Student: An arginine juts from a helix amid the largely hydrophobic surface where this nanobody sits. The target is a bacterial LacI/GalR-like sensor domain-containing transcriptional regulator.

Target sequence: MLQRGVDGLVLSTAREGDDFAQELTDRGVPFVLALRSDGKSLVSAGDDVLGGYLATRHLLDLGHQRIGIIAGPPYASSSRGRLAGYFQALAEAGLAADPALVVESTFGIDSGAEAAEHLMALPARPTAVFAVNDNTAIGALSALARLGLSVPGDVSLVGYNDIPIVSRLPVPLTSVRVPFDQIAADALDLLTRGPSSPQDRIRRAAPTLIPRRTTAPPGGKPA

Starting nanobody: QVQLQESGGGLVQAGESLRLSCAASGGTFRIIFMGWFRQAPGKEREFVASIYWDEGRSYAMDFVKGRFTISRDNSKNTLYLQMNSLKPEDTAVYYCAALVYPLGTSRNPYPFYWGQGTQVTVSS

Modelled complex:
């Protein structure tokens, strides 16, 4: 969907920060990006590692062991962070990483559908899927329906961002909520007043897992 | 082809320190995540500590907090584990693991690699 450097913050800014992005453009102020740190730039972002961890931990706590992930493009820092959180949760739970369970997407609906079809075609298919944004989760829902698989009955699904539509789906989507208002406020503060210390050059806002109806324990199996 | 080379294991007495290293090499790649696991005789492999490479953010299991410090040298693609106040129960084969993105391949975009392991033996 979007290139690295812009894709996480632009998604956040586009939903709440059309005003914020326009304000920075109008003022000619260098933009603080929420996407990655290069060790030199000011950063205001969601905590993608924590968010990926929370999504995966939720599925582990429900008793899932084979958890697929629909990742974004590898050059996107938000995707890398969420993927790192996924592996951290699996490692903490003592589960072996399985590269076959990691499928790349473009952050889009169509690529999310294709990735979900790929995961469901595996010899030992996952019982749960973490889609690294809600658009890929919506694509996954469409693909699972076409395959005749129920969510959460046959496959649990978690998205990311908590965009408004996902609470209104026929099966409301369990998703990670990103605090976009806080990210925008922190970005503006860093640009206008600057960091209060070297450690304050990077601000990470903690996301929250929002459980809805797309996740359940694996079909009838004890956890 | 990415390769992980561990070093720094050995025999030490309880209370002493060791520093493990793991260098990633081979081809063109980006490291996403690296970590240390260990396997004691007769036990399952267990996670010890990890680093998210982009930010150098680390996480360690409670059973080693305060004693082990994980770190990295980004310029050398090298992961370290400083193990202080070693106990006999830390005796294990220590494995380095990495999640990378190998540039220039599309067949397996997120391979997870393991090192061969390095033995740490802590005598009482």
């Amino acid at each position: 969907m979007l290139q690295r450097g812009v894709d996480g913050l632009v998604l956040s800014t586009a939903r709440e920060g059309d005003d914020f992005a326009q304000e920075l453009t109008d003022r000619g102020v260098p933009f603080v990006l929420a996407l990655r740190s290069d060790g030199k730039s000011l950063v205001s972002a969601g905590d993608d590692v924590l968010g990926g961890y929370l999504a995966t931990r939720h599925l582990l706590d429900l008793g899932h062991q084979r958890i697929g992930i629909i990742a974004g493009p590898p050059y996107a820092s938000s995707s890398r962070g969420r993927l790192a959180g996924y592996f951290q949760a699996l490692a903490e739970a003592g589960l072996a990483a399985d590269p076959a369970l990691v499928v790349e997407s473009t952050f889009g609906i169509d690529s999310g559908a294709e990735a979900a079809e790929h995961l469901m075609a595996l010899p030992a298919r996952p019982t749960a899927v973490f889609a690294v944004n809600d658009n890929t989760a919506i694509g996954a829902l469409s693909a699972l329906a076409r395959l005749g698989l129920s969510v959460p009955g046959d496959v649990s699904l978690v998205g990311y961002n908590d965009i408004p539509i996902v609470s209104r789906l026929p099966v409301p989507l369990t998703s990670v909520r990103v605090p976009f208002d806080q990210i925008a406020a922190d970005a503006l503060d860093l640009l206008t007043r600057g960091p209060s210390s070297p450690q304050d050059r990077i601000r990470r806002a903690a996301p929250t897992l929002i459980p809805r109806r797309t996740t359940a324990p694996p079909g009838g199996k004890p956890a | 082809q990415v390769q992980l080379q561990e070093s720094g294991g050995g025999l030490v007495q309880a209370g002493e320190s060791l520093r493990l290293s793991c260098a990633a090499s081979g081809g063109t790649f980006r490291i996403i995540f690296m970590g240390w696991f260990r396997q004691a005789p007769g036990k399952e492999r267990e996670f010890v500590a990890s680093i998210y490479w982009d930010e150098g953010r680390s996480y360690a299991m409670d059973f080693v907090k305060g004693r082990f410090t994980i770190s990295r040298d980004n310029s050398k693609n090298t992961l370290y584990l400083q193990m202080n106040s070693l106990k006999p129960e830390d005796t294990a084969v220590y494995y380095c693991a990495a999640l990378v993105y190998p540039l220039g391949t599309s067949r397996n975009p997120y391979p997870f690699y393991w090192g061969q392991g390095t033995q740490v033996t802590v005598s009482s």

Tutor: That arginine is the target's R80, numbering each chain sequentially. The structures and binding effects here are computed, not measured, and may be mistaken.

Student: The binder's E55, in CDR2, forms a salt bridge with the target's R204. Is binding lost with E55Q?

Tutor: Yes, predicted binding declines, and no reliable pose emerges. Glutamine is similar in size but neutral, so the charge probably matters.

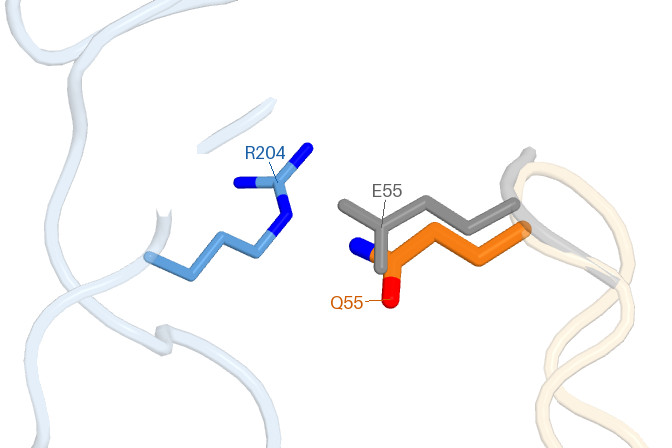
E55Q beside the target's R204, with the old side chain gray, the new one orange and target residues blue. Each close-up shows one of several predicted models, with close polar atoms joined by dashes; some don't hold up in repeat predictions, and the text doesn't count them.

Student: In CDR3, Y110 lies against the target's A71, P74, L83 and V102 and hydrogen-bonds to the G72 backbone. Does Y110W weaken or strengthen the association?

Tutor: Neither, as modelled, so tyrosine stays. Tryptophan keeps P74, L83 and V102 but loses A71 and the hydrogen bond. A broad ring seems sufficient on this patch.

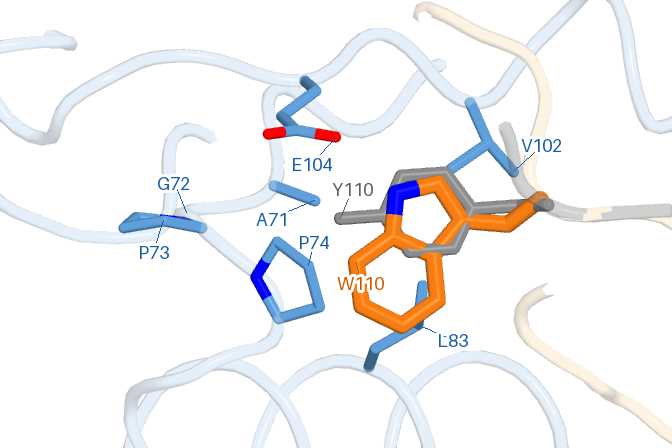
Y110W near the target's G72, P74, L83 and V102.

Student: Does Y110D, replacing that same ring, make a better or a worse binder?

Tutor: A worse one, by prediction, with no dependable pose. Aspartate is short and charged, and presumably cannot cover hydrophobic surface as either ring does.

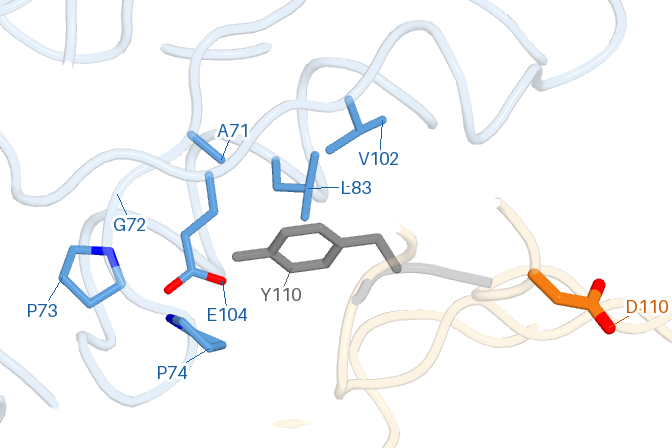
Y110D laid onto the earlier pose, near the target's P74, L83 and V102.

Student: F33, in CDR1, rests on the target's Q88. What's F33S likely to do to binding?

Tutor: Likely enhance it, and this becomes the working design. Serine only grazes the target's A84. Perhaps the bulky ring fits poorly against polar Q88, though the contacts don't settle it.

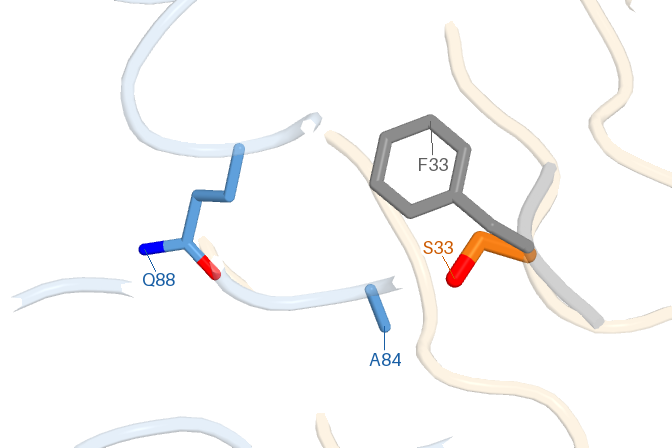
F33S with the target's A84 and Q88.

Student: Y52, in CDR2, contacts the target's V49, G81 and A84 and hydrogen-bonds to the G81 backbone. Would Y52K strengthen the grip?

Tutor: No, the predicted grip weakens sharply, and the pose becomes uncertain. Glycine and alanine leave room for a ring against the helix. Lysine probably fills it badly, while bringing positive charge near R80.

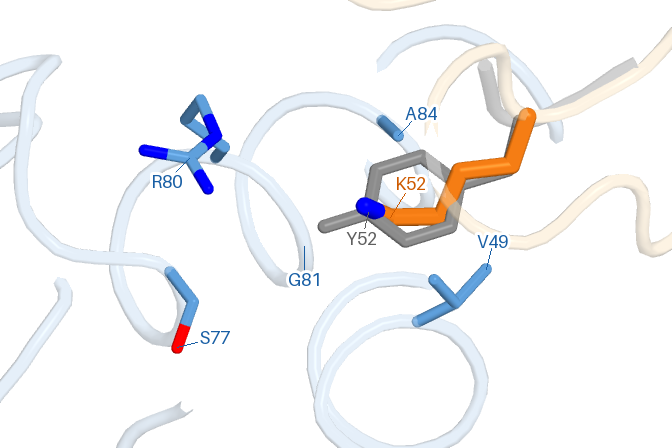
Y52K laid onto the earlier pose, near the target's V49, R80, G81 and A84.

Student: L99, in CDR3, sits against the target's L83 and F87. Is binding lost with L99Q?

Tutor: Yes, computed binding falls. Glutamine still reaches both, but the binder's I32 loses contact with R80. A polar amide is probably a poorer partner for those two hydrophobic side chains.

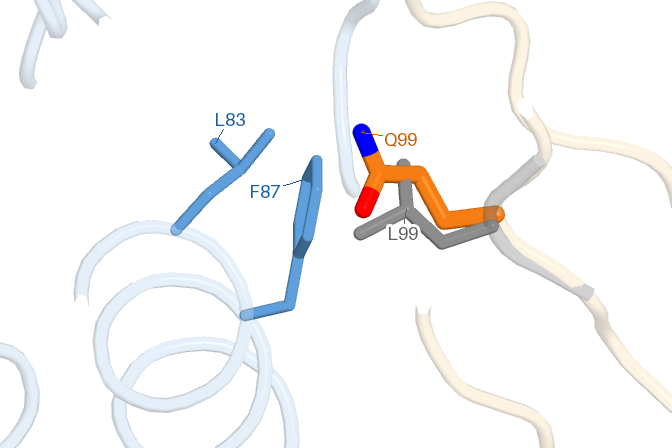
L99Q with the target's L83 and F87.

Student: The next trial pairs Y52L, removing the ring over G81, with P109I in CDR3, where proline just brushes the target's V102. Does that weaken or strengthen the association?

Tutor: It weakens it greatly in the prediction, leaving no trustworthy pose. Losing the ring or the proline's backbone constraint could be responsible; this trial cannot separate them.

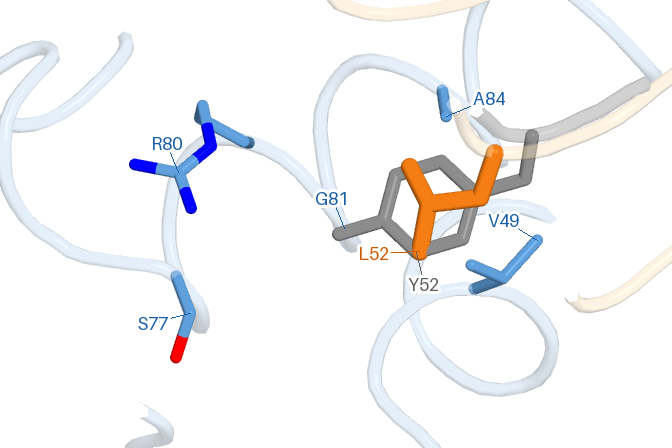
Y52L from the paired mutations, with the target's V49, G81 and A84.

Student: R30, in CDR1, forms a salt bridge with the target's E16 and leans on the like-charged R80. Is R30S a better or a worse binder?

Tutor: Neither; predicted binding stays comparable, and arginine is kept. Serine makes no lasting contact. Losing an attraction and a repulsion together may roughly cancel out.

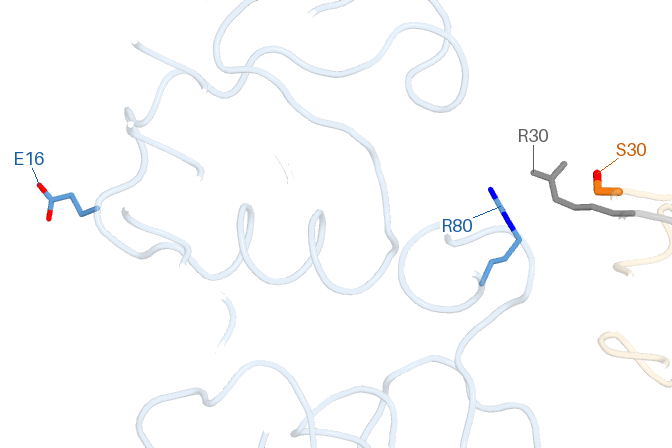
R30S with the target's E16 and R80.

Student: What's Y52L alone likely to do, given tyrosine's hold on V49, G81 and A84?

Tutor: Likely diminish binding. Leucine retains only V49. The binder's R30 gains packing on E16 but loses it on R80, and its D54 loses a salt bridge to R80. With the lysine result, this suggests that tyrosine's ring and hydrogen bond anchor the loop. The earlier pair fares worse, so P109I probably adds harm there.

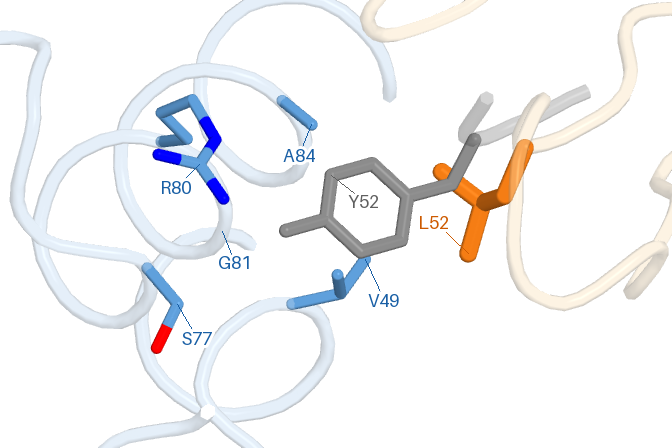
Y52L alone, with the target's V49, R80, G81 and A84.

Student: F112, in CDR3, lies on the target's F87 and A97. Would F112Q strengthen the grip?

Tutor: Yes, predicted binding strengthens greatly, making this the working design. Glutamine has no steady contact, but the pose shifts. The binder's Y110 gains F87, L103 gains E104, and Y59 hydrogen-bonds to E92, while I32 leaves R80 and L99 leaves L83. Removing the phenylalanine may free F87 for Y110 and let the binder settle better.

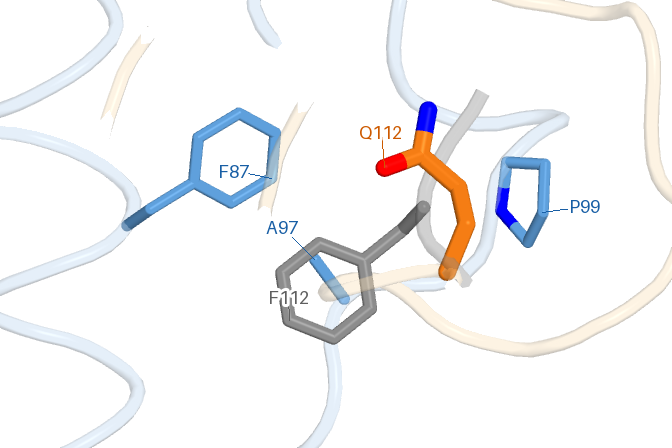
F112Q with the target's F87, A97 and P99.

Student: In this pose, R30 still pairs with E16 and touches R80. Is binding lost with R30N?

Tutor: Yes, it is predicted to decline. Asparagine makes no persistent contact, but neither does the tolerated serine, so contacts alone don't explain the difference. Arginine may matter more since the pose shifted.

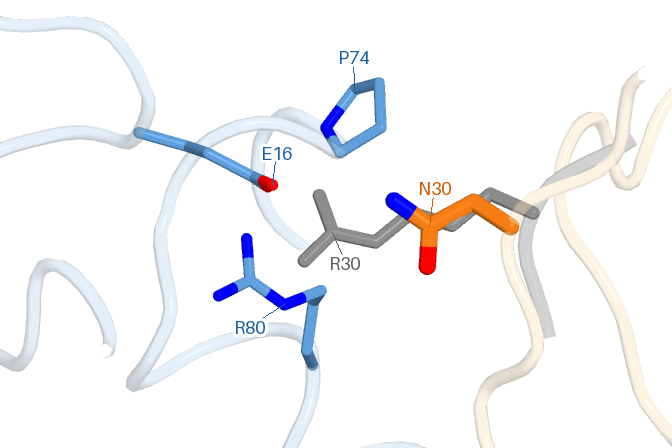
R30N with the target's E16, P74 and R80.

Student: E55D shortens the side chain paired with R204, and P111D replaces a CDR3 proline with no regular target contact. Together, do they weaken or strengthen the association?

Tutor: They weaken it, as computed. D55 hardly reaches R204, and D111 makes no stable contact. The pose moves: the binder's Y59 gains V49 but loses its hydrogen bond to E92, Y101 leaves R80, and L103 leaves E104. Aspartate may be too short, or the proline may shape CDR3.

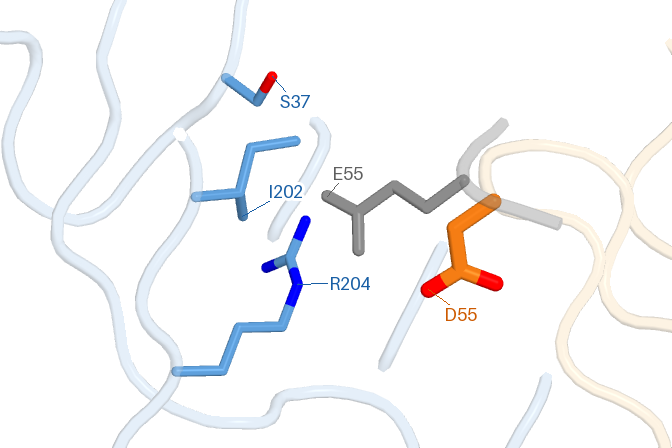
E55D with the target's I202 and R204.

Student: T28, in CDR1, has no steady target contact, while R57, in CDR2, forms a salt bridge with the target's D47. Do T28D and R57T make a better or a worse binder?

Tutor: A better binder, by prediction, and both enter the working design. Neither new residue holds onto the target, so the contacts offer no explanation. A more negative binder might suit R80 and R204, but neither mutation can be credited alone.

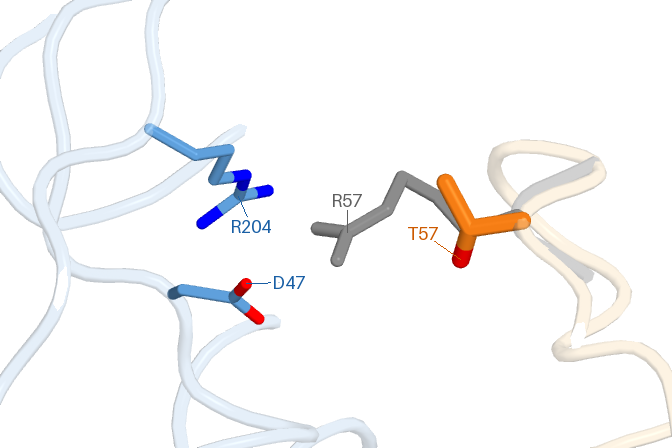
R57T with the target's D47 and R204.

Student: E55 still pairs with R204, and L103, in CDR3, touches the target's L83 and E104. What are E55S and L103M together likely to do?

Tutor: Likely diminish binding severely. Neither replacement keeps a steady contact, and the pose shifts. The binder's I32 trades A84 for R80, Y110 trades F87 for A71, L99 regains L83, and R30 leaves R80. Losing the salt bridge fits the E55Q result, but methionine may share the blame.

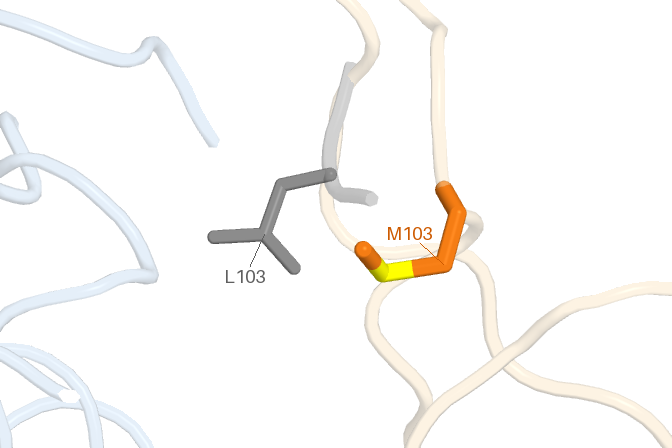
L103M, with the old binder laid onto the new pose and no target residue close enough to draw.

Student: Which design comes out best overall?

Tutor: The one carrying T28D, F33S, R57T and F112Q. It is predicted to bind far better than the start, with a confidently modelled interface.

Its sequence: QVQLQESGGGLVQAGESLRLSCAASGGDFRIISMGWFRQAPGKEREFVASIYWDEGTSYAMDFVKGRFTISRDNSKNTLYLQMNSLKPEDTAVYYCAALVYPLGTSRNPYPQYWGQGTQVTVSS

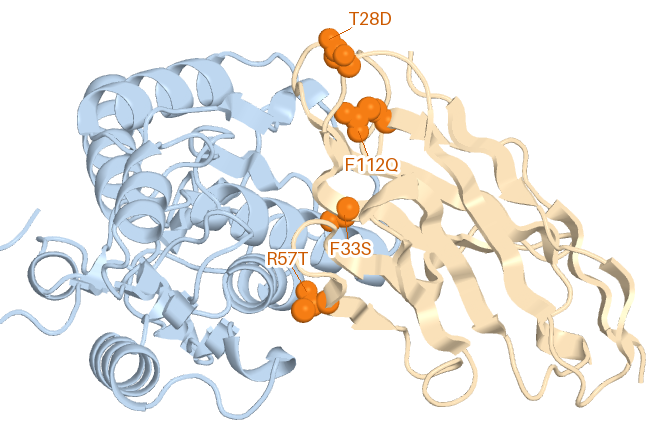
The final complex, with the target pale blue, the binder pale orange and side chains that differ from the start as orange spheres.

Student: So what does this target want from a binder?

Tutor: The predictions favor tyrosine at binder position 52, lying over the target's G81 and A84, and glutamate at 55, reaching R204. They favor leucine at 99 and an aromatic ring at 110, both now against F87. The binder's D54 pairing with R80, R30 with E16, Y59 with E92, and L103 on L83 and E104 complete the core of the modelled interface, though their individual worth is less certain.

They disfavor lysine or leucine at 52, glutamine at 55 or 99, aspartate at 110 and asparagine at 30. Nor is every contact worth keeping: serine at 33 and glutamine at 112 are predicted to serve better than phenylalanines that touch more of the target.